Tuning a minibinder against a HicA family toxin

The target is a type II toxin-antitoxin system HicA family toxin from Paracoccaceae, possibly one domain of it: METNSRRLLKLLKEAGFEEVSSKGSHLKLRKGDRTVILPHPKKDLPLGTVRSIYQQAGLLQPPARKEMTCAITSPSFIRTGTAPSA

The starting design is a 92-residue minibinder: QDWIEDLFNSDDARDPEAAFAFFSPEDARRVKRAVRRARSAEARIDAFIELLREFDDPADRYLLINLINHVRRREGLGSARYIARVREVFAQ

Predicted starting complex, target first:
Amino acid sequence: METNSRRLLKLLKEAGFEEVSSKGSHLKLRKGDRTVILPHPKKDLPLGTVRSIYQQAGLLQPPARKEMTCAITSPSFIRTGTAPSA
Amino acid sequence: QDWIEDLFNSDDARDPEAAFAFFSPEDARRVKRAVRRARSAEARIDAFIELLREFDDPADRYLLINLINHVRRREGLGSARYIARVREVFAQ
């Protein structure tokens, strides 16, 4: 998971999120019905915050075997080519 | 599990303005009502934890956790008991 807020913002924009507003030290991004709240700038986001951001963005993948209800909404986007990561 | 504790140890909660600005309209109304009705900081946190059970939007859940943490820090309240209660919500 990406922990740098600048790199995470780039990842979110590449995934189709658009920055729609900012308040204090947080950005609000949107894609369709999804909203992501990103603390920015921050060099090292806490891992819990990063996990929450991935969940907000719909990028958090549970083990594939257990998730039936996401079959309808399973996106075949940026997560397809990870088998040989070495 | 550990990610909830990480959220409570983070500095994200130092900026409550973002939370009130960024809630969806329905969830913002629920939070504002809880703030107006609570007569103590602890009652406010209790109400926020109960609202967390009702929120479906992961962004609004994140924002509400930040508010819980903001209120408890401002009042000098410990985090362990609230972390345990928030974990219980996410275990459902």

The binder's first helix and following loop lie against the target's Pro46 and the helix starting just after it. Its second helix meets the strands around the target's Lys23 and His26, and its fifth covers Thr35, Ile37 and Gln56. All structures and binding changes here are computed predictions, not laboratory observations.

Problem: What happens if the binder changes aspartate 15 to threonine, alanine 18 to proline and alanine 59 to aspartate? Asp15 hydrogen-bonds to the target's Ser25 backbone, Ala18 touches Lys23 and His26, and Ala59 touches Thr35 and Gln56.

Solution: This is expected to hurt badly, and no reliable pose emerges. Proline may disrupt the second helix, or aspartate may bury a charge.

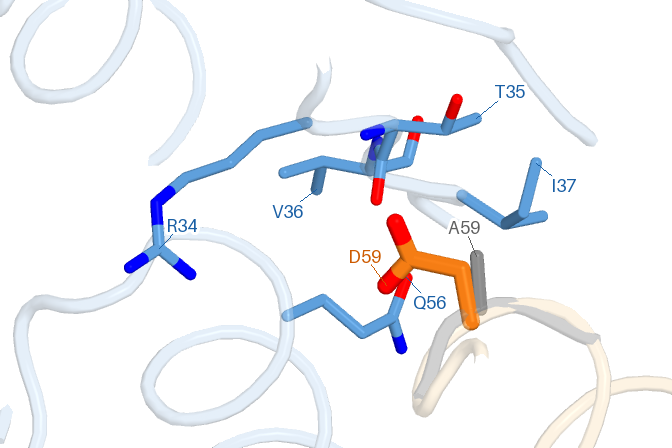
Alanine 59 to aspartate near the target's Thr35 and Gln56, overlaid on the earlier pose, with the old side chain gray, the new orange and the target blue. Here and below, any dashes link polar atoms that lie close in one sampled model; the description keeps to bonds found in a majority of the models.

Problem: How about alanine 18 to leucine alone, against the target's Lys23 and His26?

Solution: The mutation is expected to hurt. Leucine keeps both neighbors, but the binder's Asp11 loses its salt bridge to Lys42, and its Phe22 leaves Ser21 and Leu27 while gaining a backbone hydrogen bond to Lys28. The added bulk probably nudges the binder.

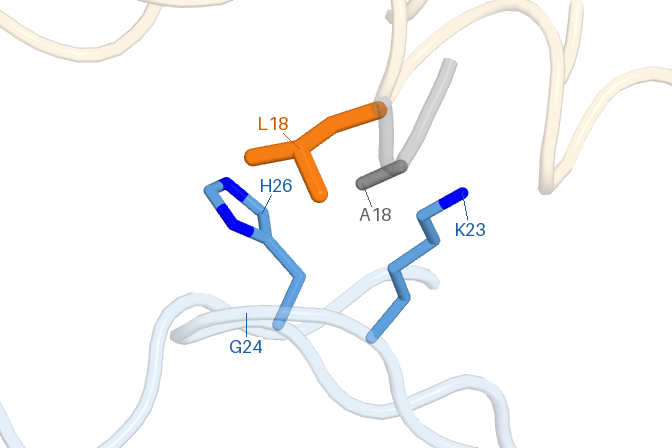
Alanine 18 to leucine beside the target's Lys23, Gly24 and His26.

Problem: What about glutamate 17 to tryptophan, alanine 18 to glutamine and alanine 21 to glutamate? These second-helix residues all meet the target's Lys23, Glu17 only faintly.

Solution: Together they are expected to hurt. Glu21 forms a salt bridge with Lys23, but Trp17 finds no lasting partner, Gln18 only grazes the target, and the pose shifts. With Asp11's bridge to Lys42 gone, one charge pair has replaced another, apparently at a cost in packing.

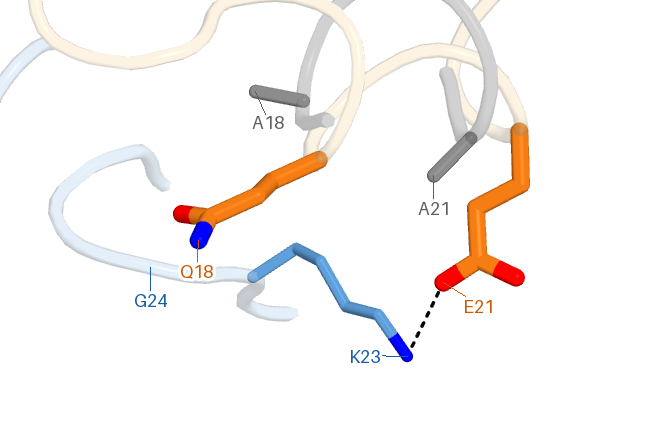
Alanine 18 to glutamine and alanine 21 to glutamate near the target's Lys23 and Gly24, with the old binder overlaid on the new pose.

Problem: Suppose glutamate 17 to tryptophan and alanine 18 to glutamine come with alanine 59 to leucine, which faces the target's Thr35 and Gln56?

Solution: The model expects this to hurt severely and cannot place the binder confidently. Leucine may crowd the fifth helix's contact, though it is not tested alone.

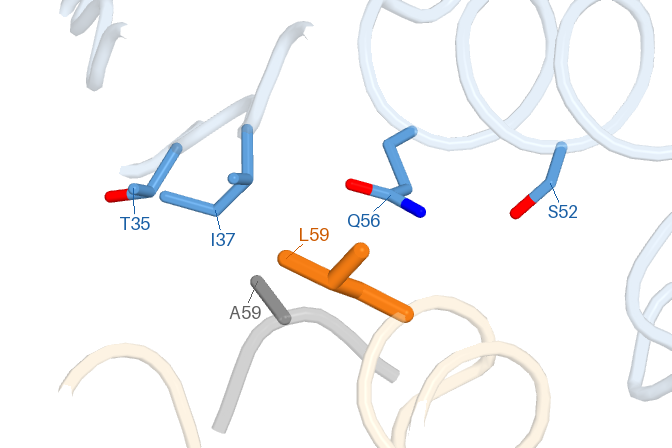
Alanine 59 to leucine among the target's Thr35, Ile37, Ser52 and Gln56.

Problem: What follows from glutamate 5 to aspartate, alanine 59 to glycine and asparagine 69 to arginine? Of these, only Ala59 steadily touches the target.

Solution: The trio is expected to hurt greatly, leaving the pose uncertain. Glycine removes a packing methyl group and loosens helices, which could contribute.

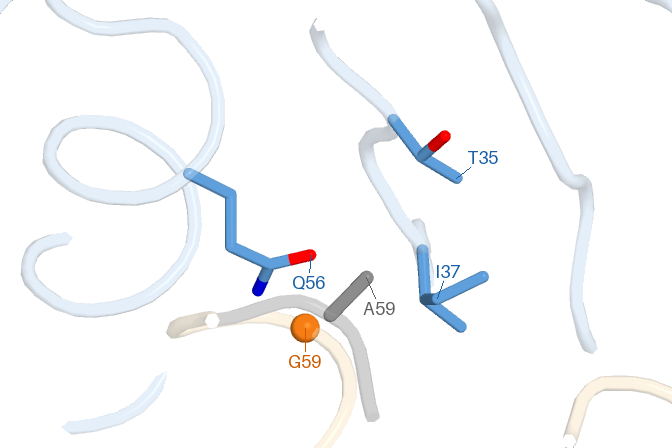
Alanine 59 to glycine near the target's Thr35, Ile37 and Gln56.

Problem: What does phenylalanine 22 to glutamine do? This second-helix ring lies among the target's Ser21, Ser22, Lys23, His26, Leu27, Lys28 and Ile37.

Solution: By itself it is expected to hurt badly, with no dependable pose. A flexible, polar side chain probably cannot replace a broad ring covering the strands and the greasy stems of their lysines.

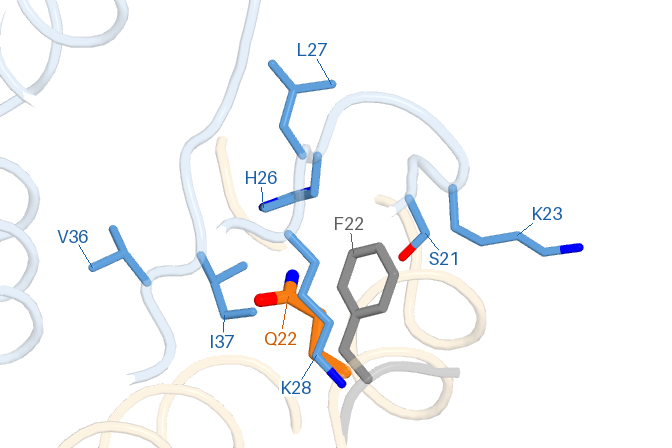
Phenylalanine 22 to glutamine near the target's Lys23, His26, Lys28 and Ile37, overlaid on the earlier pose.

Problem: And alanine 59 to asparagine alone, against the target's Thr35 and Gln56?

Solution: This too is expected to hurt heavily, and the pose is unresolved. The spot seems too snug for a larger polar group, which would shed water without necessarily finding hydrogen-bond partners.

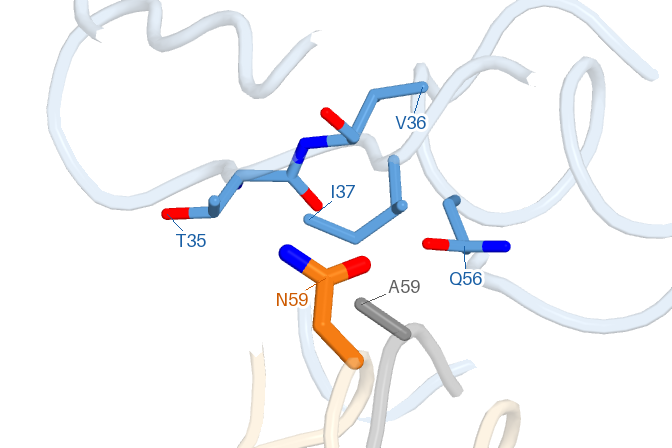
Alanine 59 to asparagine beside the target's Thr35, Val36, Ile37 and Gln56.

Problem: How do leucine 7 to serine and serine 10 to valine fare? Leu7, in the first helix, rests on the target's Gly48 and Thr49, and Ser10, in the loop, on Pro46.

Solution: The pair is expected to hurt greatly, giving no trustworthy pose. Glycine leaves the target's helix exposed, and serine may be too small and polar to cover it. Valine's share is unknown.

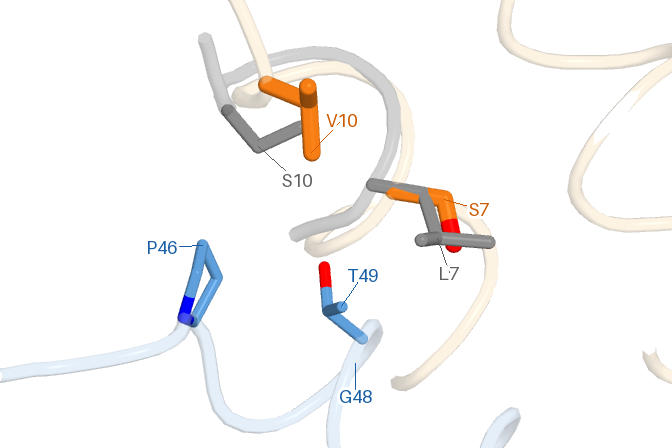
Leucine 7 to serine and serine 10 to valine near the target's Pro46, Gly48 and Thr49, overlaid on the earlier pose.

Problem: What about phenylalanine 22 to methionine, alanine 59 to glycine and isoleucine 65 to leucine? Phe22 and Ala59 both meet the target's strands, while Ile65 has no steady contact.

Solution: These are expected to hurt, and the binder sits differently. Met22 keeps most of the ring's neighbors and makes a backbone hydrogen bond to Lys28, as Gly59 does to Thr35. Methionine may be a partial hydrophobic substitute, and glycine here evidently permits docking.

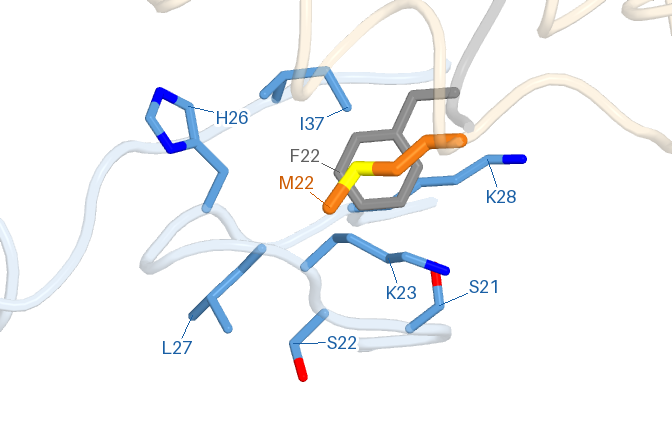
Phenylalanine 22 to methionine among the target's Lys23, His26, Lys28 and Ile37.

Problem: What comes of aspartate 6 to isoleucine, aspartate 15 to tyrosine and tyrosine 62 to methionine? The aspartates hydrogen-bond to the target's backbone at Gly48 and Ser25, respectively, and Tyr62 rests on Ile37 and Thr49.

Solution: The combination is expected to hurt badly, and no convincing pose appears. Removing both carboxylates and a packing ring leaves several plausible causes.

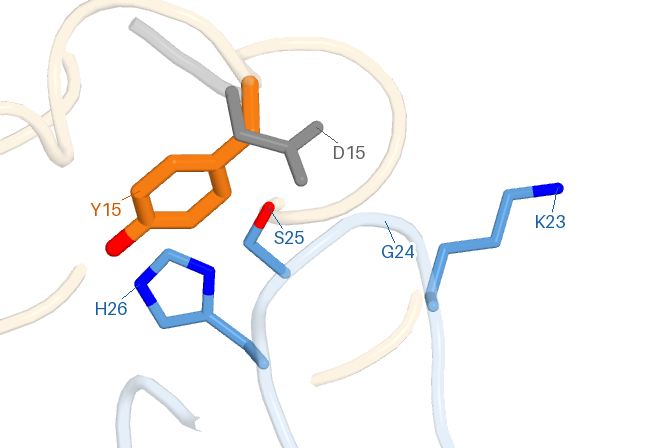
Aspartate 15 to tyrosine near the target's Ser25 and His26, overlaid on the earlier pose.

Problem: Suppose we take aspartate 6 to asparagine, phenylalanine 22 to leucine and tyrosine 62 to arginine? Asp6 bonds to the target's Gly48, and both rings touch Ile37.

Solution: The variant is expected to hurt severely, with its placement in doubt. Ile37 may lose its nonpolar cover, and neutral asparagine should suit the start of a helix less well than aspartate.

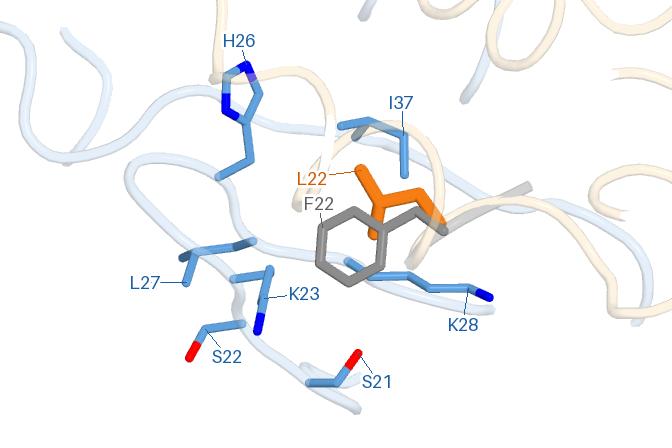
Phenylalanine 22 to leucine near the target's Lys23, His26 and Ile37, overlaid on the earlier pose.

Problem: How about leucine 7 to tyrosine, proline 58 to glutamine and asparagine 66 to threonine? Leu7 covers the target's Gly48 and Thr49, Pro58 meets Gln56, and Asn66 brushes His26.

Solution: These are expected to hurt greatly, and the model settles on no pose. Tyrosine might be too bulky against the target's helix, but the mutations cannot be separated.

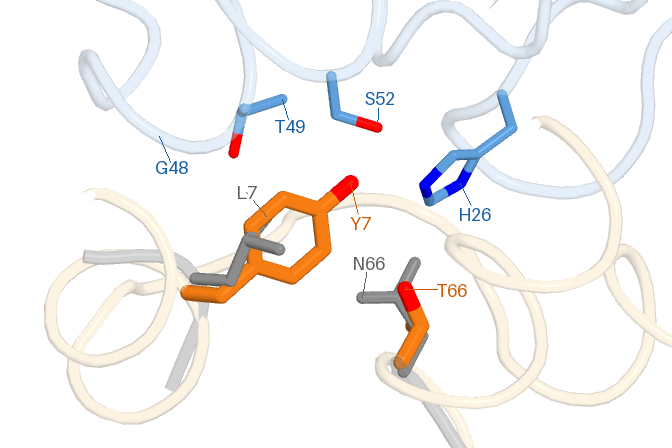
Leucine 7 to tyrosine and asparagine 66 to threonine near the target's Gly48, Thr49 and His26, overlaid on the earlier pose.

Problem: What do phenylalanine 22 to tryptophan and tyrosine 62 to proline do? The original rings share the target's Ile37.

Solution: They are expected to hurt badly, without a credible pose. Proline could distort the fifth helix, so this says little about tryptophan itself.

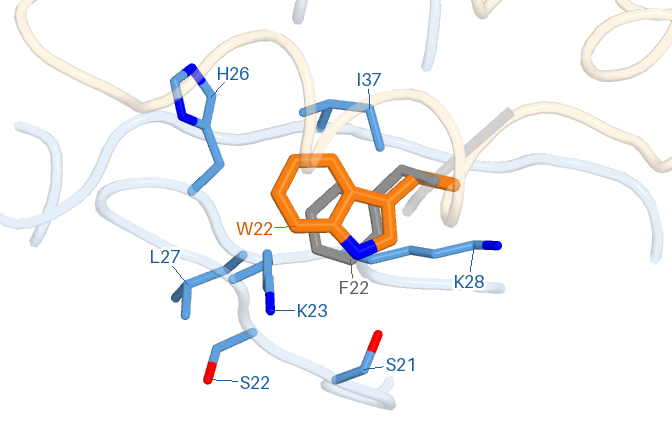
Phenylalanine 22 to tryptophan near the target's Lys23, Lys28 and Ile37, overlaid on the earlier pose.

Problem: And phenylalanine 22 to histidine with leucine 63 to arginine? Leu63, in the fifth helix, also leans on the target's Ile37.

Solution: Again the change is expected to hurt heavily, and docking is uncertain. Both replacements probably bring too much polarity to a hydrophobic patch.

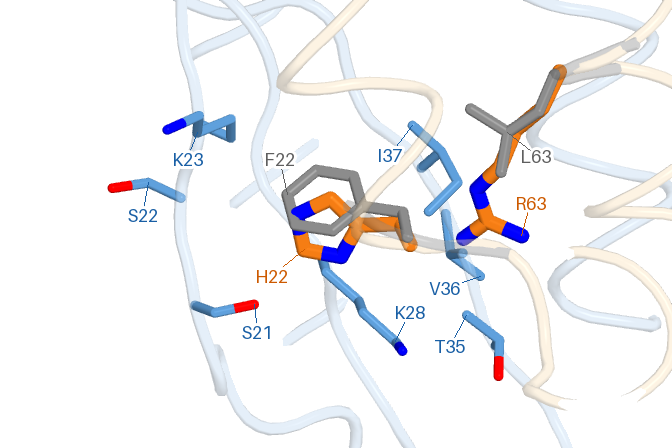
Phenylalanine 22 to histidine and leucine 63 to arginine around the target's Lys28, Thr35 and Ile37, overlaid on the earlier pose.

Problem: What about arginine 14 to methionine, at a loop position with no steady target contact?

Solution: This is expected to help, and it becomes the running best. Met14 settles against the target's His26, and the binder's Asp12 switches its hydrogen bond from Thr49 to His26. Phe22 gains a backbone bond to Lys28 and Pro58 reaches Gln55, while Ala18 leaves His26 and Phe22 leaves Ser21. A flexible, uncharged chain likely suits the histidine ring near this lysine-rich surface.

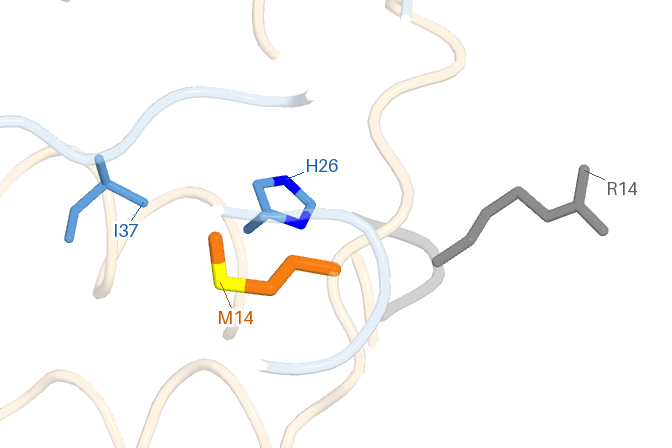
Arginine 14 to methionine near the target's His26 and Ile37, with the old binder overlaid on the new pose.

Problem: With Met14 kept, how do tryptophan 3 to tyrosine and proline 58 to leucine fare? Trp3 lies on the target's Gly48 and Arg51, and Pro58 on Gln55 and Gln56.

Solution: They are expected to hurt, so the running best stands. Tyr3 touches Gln55 instead, and Leu58 keeps proline's partners, but the binder's Ala59 loses Gln56. The smaller ring may cover the target's helix less well, or leucine may displace its neighbor.

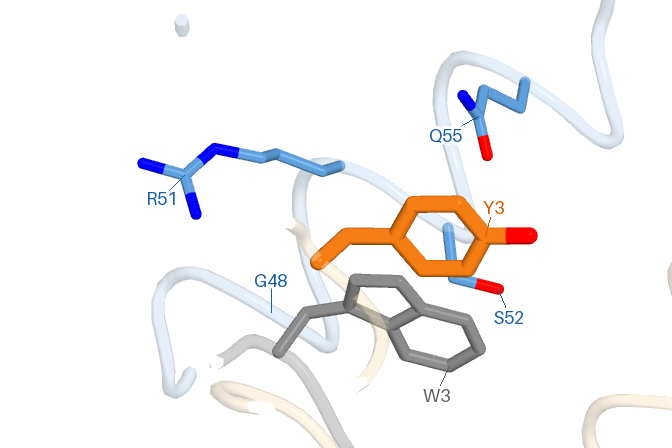
Tryptophan 3 to tyrosine near the target's Gly48, Arg51, Ser52 and Gln55.

Problem: What happens with glutamine 1 to proline and phenylalanine 90 to tyrosine? Neither residue, at opposite ends of the binder, steadily touches the target.

Solution: The pair is expected to help and joins Met14 in the running best. Pro1 stays clear and Tyr90 only skims Gln55. The binder's Trp3 gains Ser52 and Tyr62 gains Gln56, while Asp12 loses its His26 bond. These contacts do not clearly explain the gain.

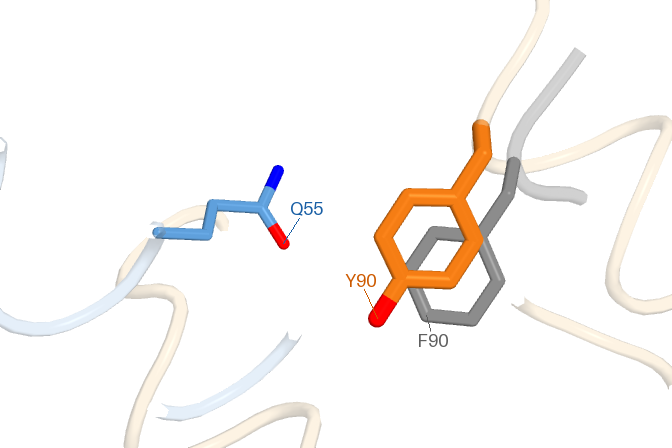
Phenylalanine 90 to tyrosine near the target's Gln55.

Problem: What about aspartate 12 to phenylalanine, aspartate 56 to arginine and isoleucine 65 to leucine? In the running best, Asp12 touches the target's Pro46 and hydrogen-bonds to Thr49, while the others lack steady contacts.

Solution: This variant is expected to help, and all its mutations are kept. Phe12 nestles against His26, Pro39 and Pro46, while Arg56 and Leu65 stay off the target. The binder's Trp3 adds Gly48 and Tyr62 adds Ser52, though Leu7 leaves Thr49. Aromatic rings pack well on proline and histidine, making Phe12 a plausible but unproven cause.

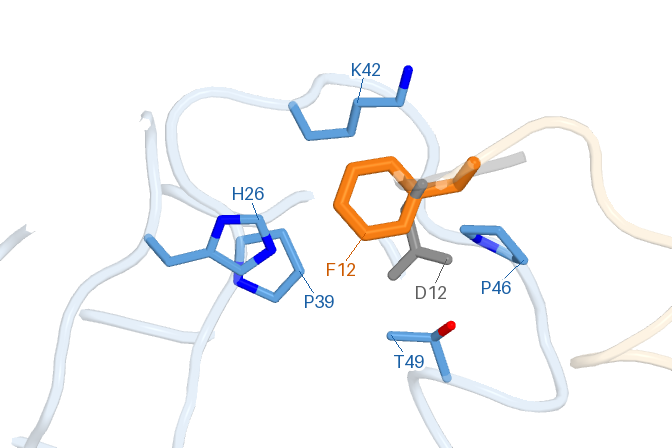
Aspartate 12 to phenylalanine among the target's His26, Pro39, Pro46 and Thr49.

The best design overall carries Pro1, Phe12, Met14, Arg56, Leu65 and Tyr90. It has a confidently modelled interface and is predicted to bind far better than the start: PDWIEDLFNSDFAMDPEAAFAFFSPEDARRVKRAVRRARSAEARIDAFIELLREFRDPADRYLLLNLINHVRRREGLGSARYIARVREVYAQ

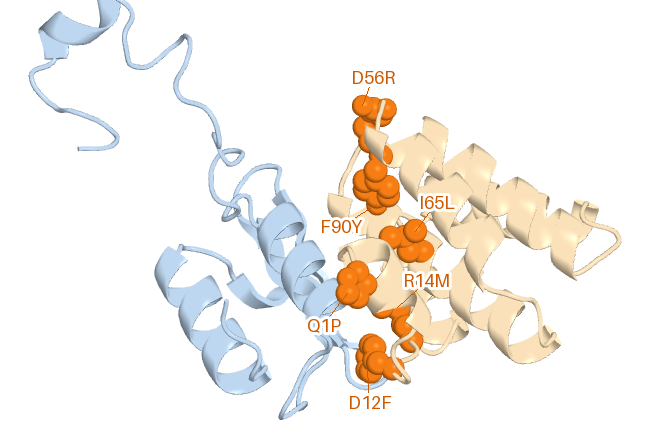
The final complex, with the target pale blue, the binder pale orange and the mutated side chains as orange spheres.

For this target, the predictions favor keeping the binder's Phe22 across the strands and a small alanine at positions 18 and 59. Single mutations support each of these, and also an uncharged methionine at 14 against the target's His26.

On less direct evidence, they favor nonpolar packing from the binder's Tyr62 and Leu63 on the target's Ile37, Trp3 and Leu7 over Gly48, and Phe12 against Pro39 and Pro46. The binder's Asp6 supplies hydrogen bonds to the backbone at the start of the target's helix.

The things to avoid appear to be polar replacements around the target's Ile37, extra bulk at the binder's close-fitting alanines, and prolines inside its contact helices. A new salt bridge or hydrogen bond does not guarantee better predicted binding, especially when the surrounding packing shifts.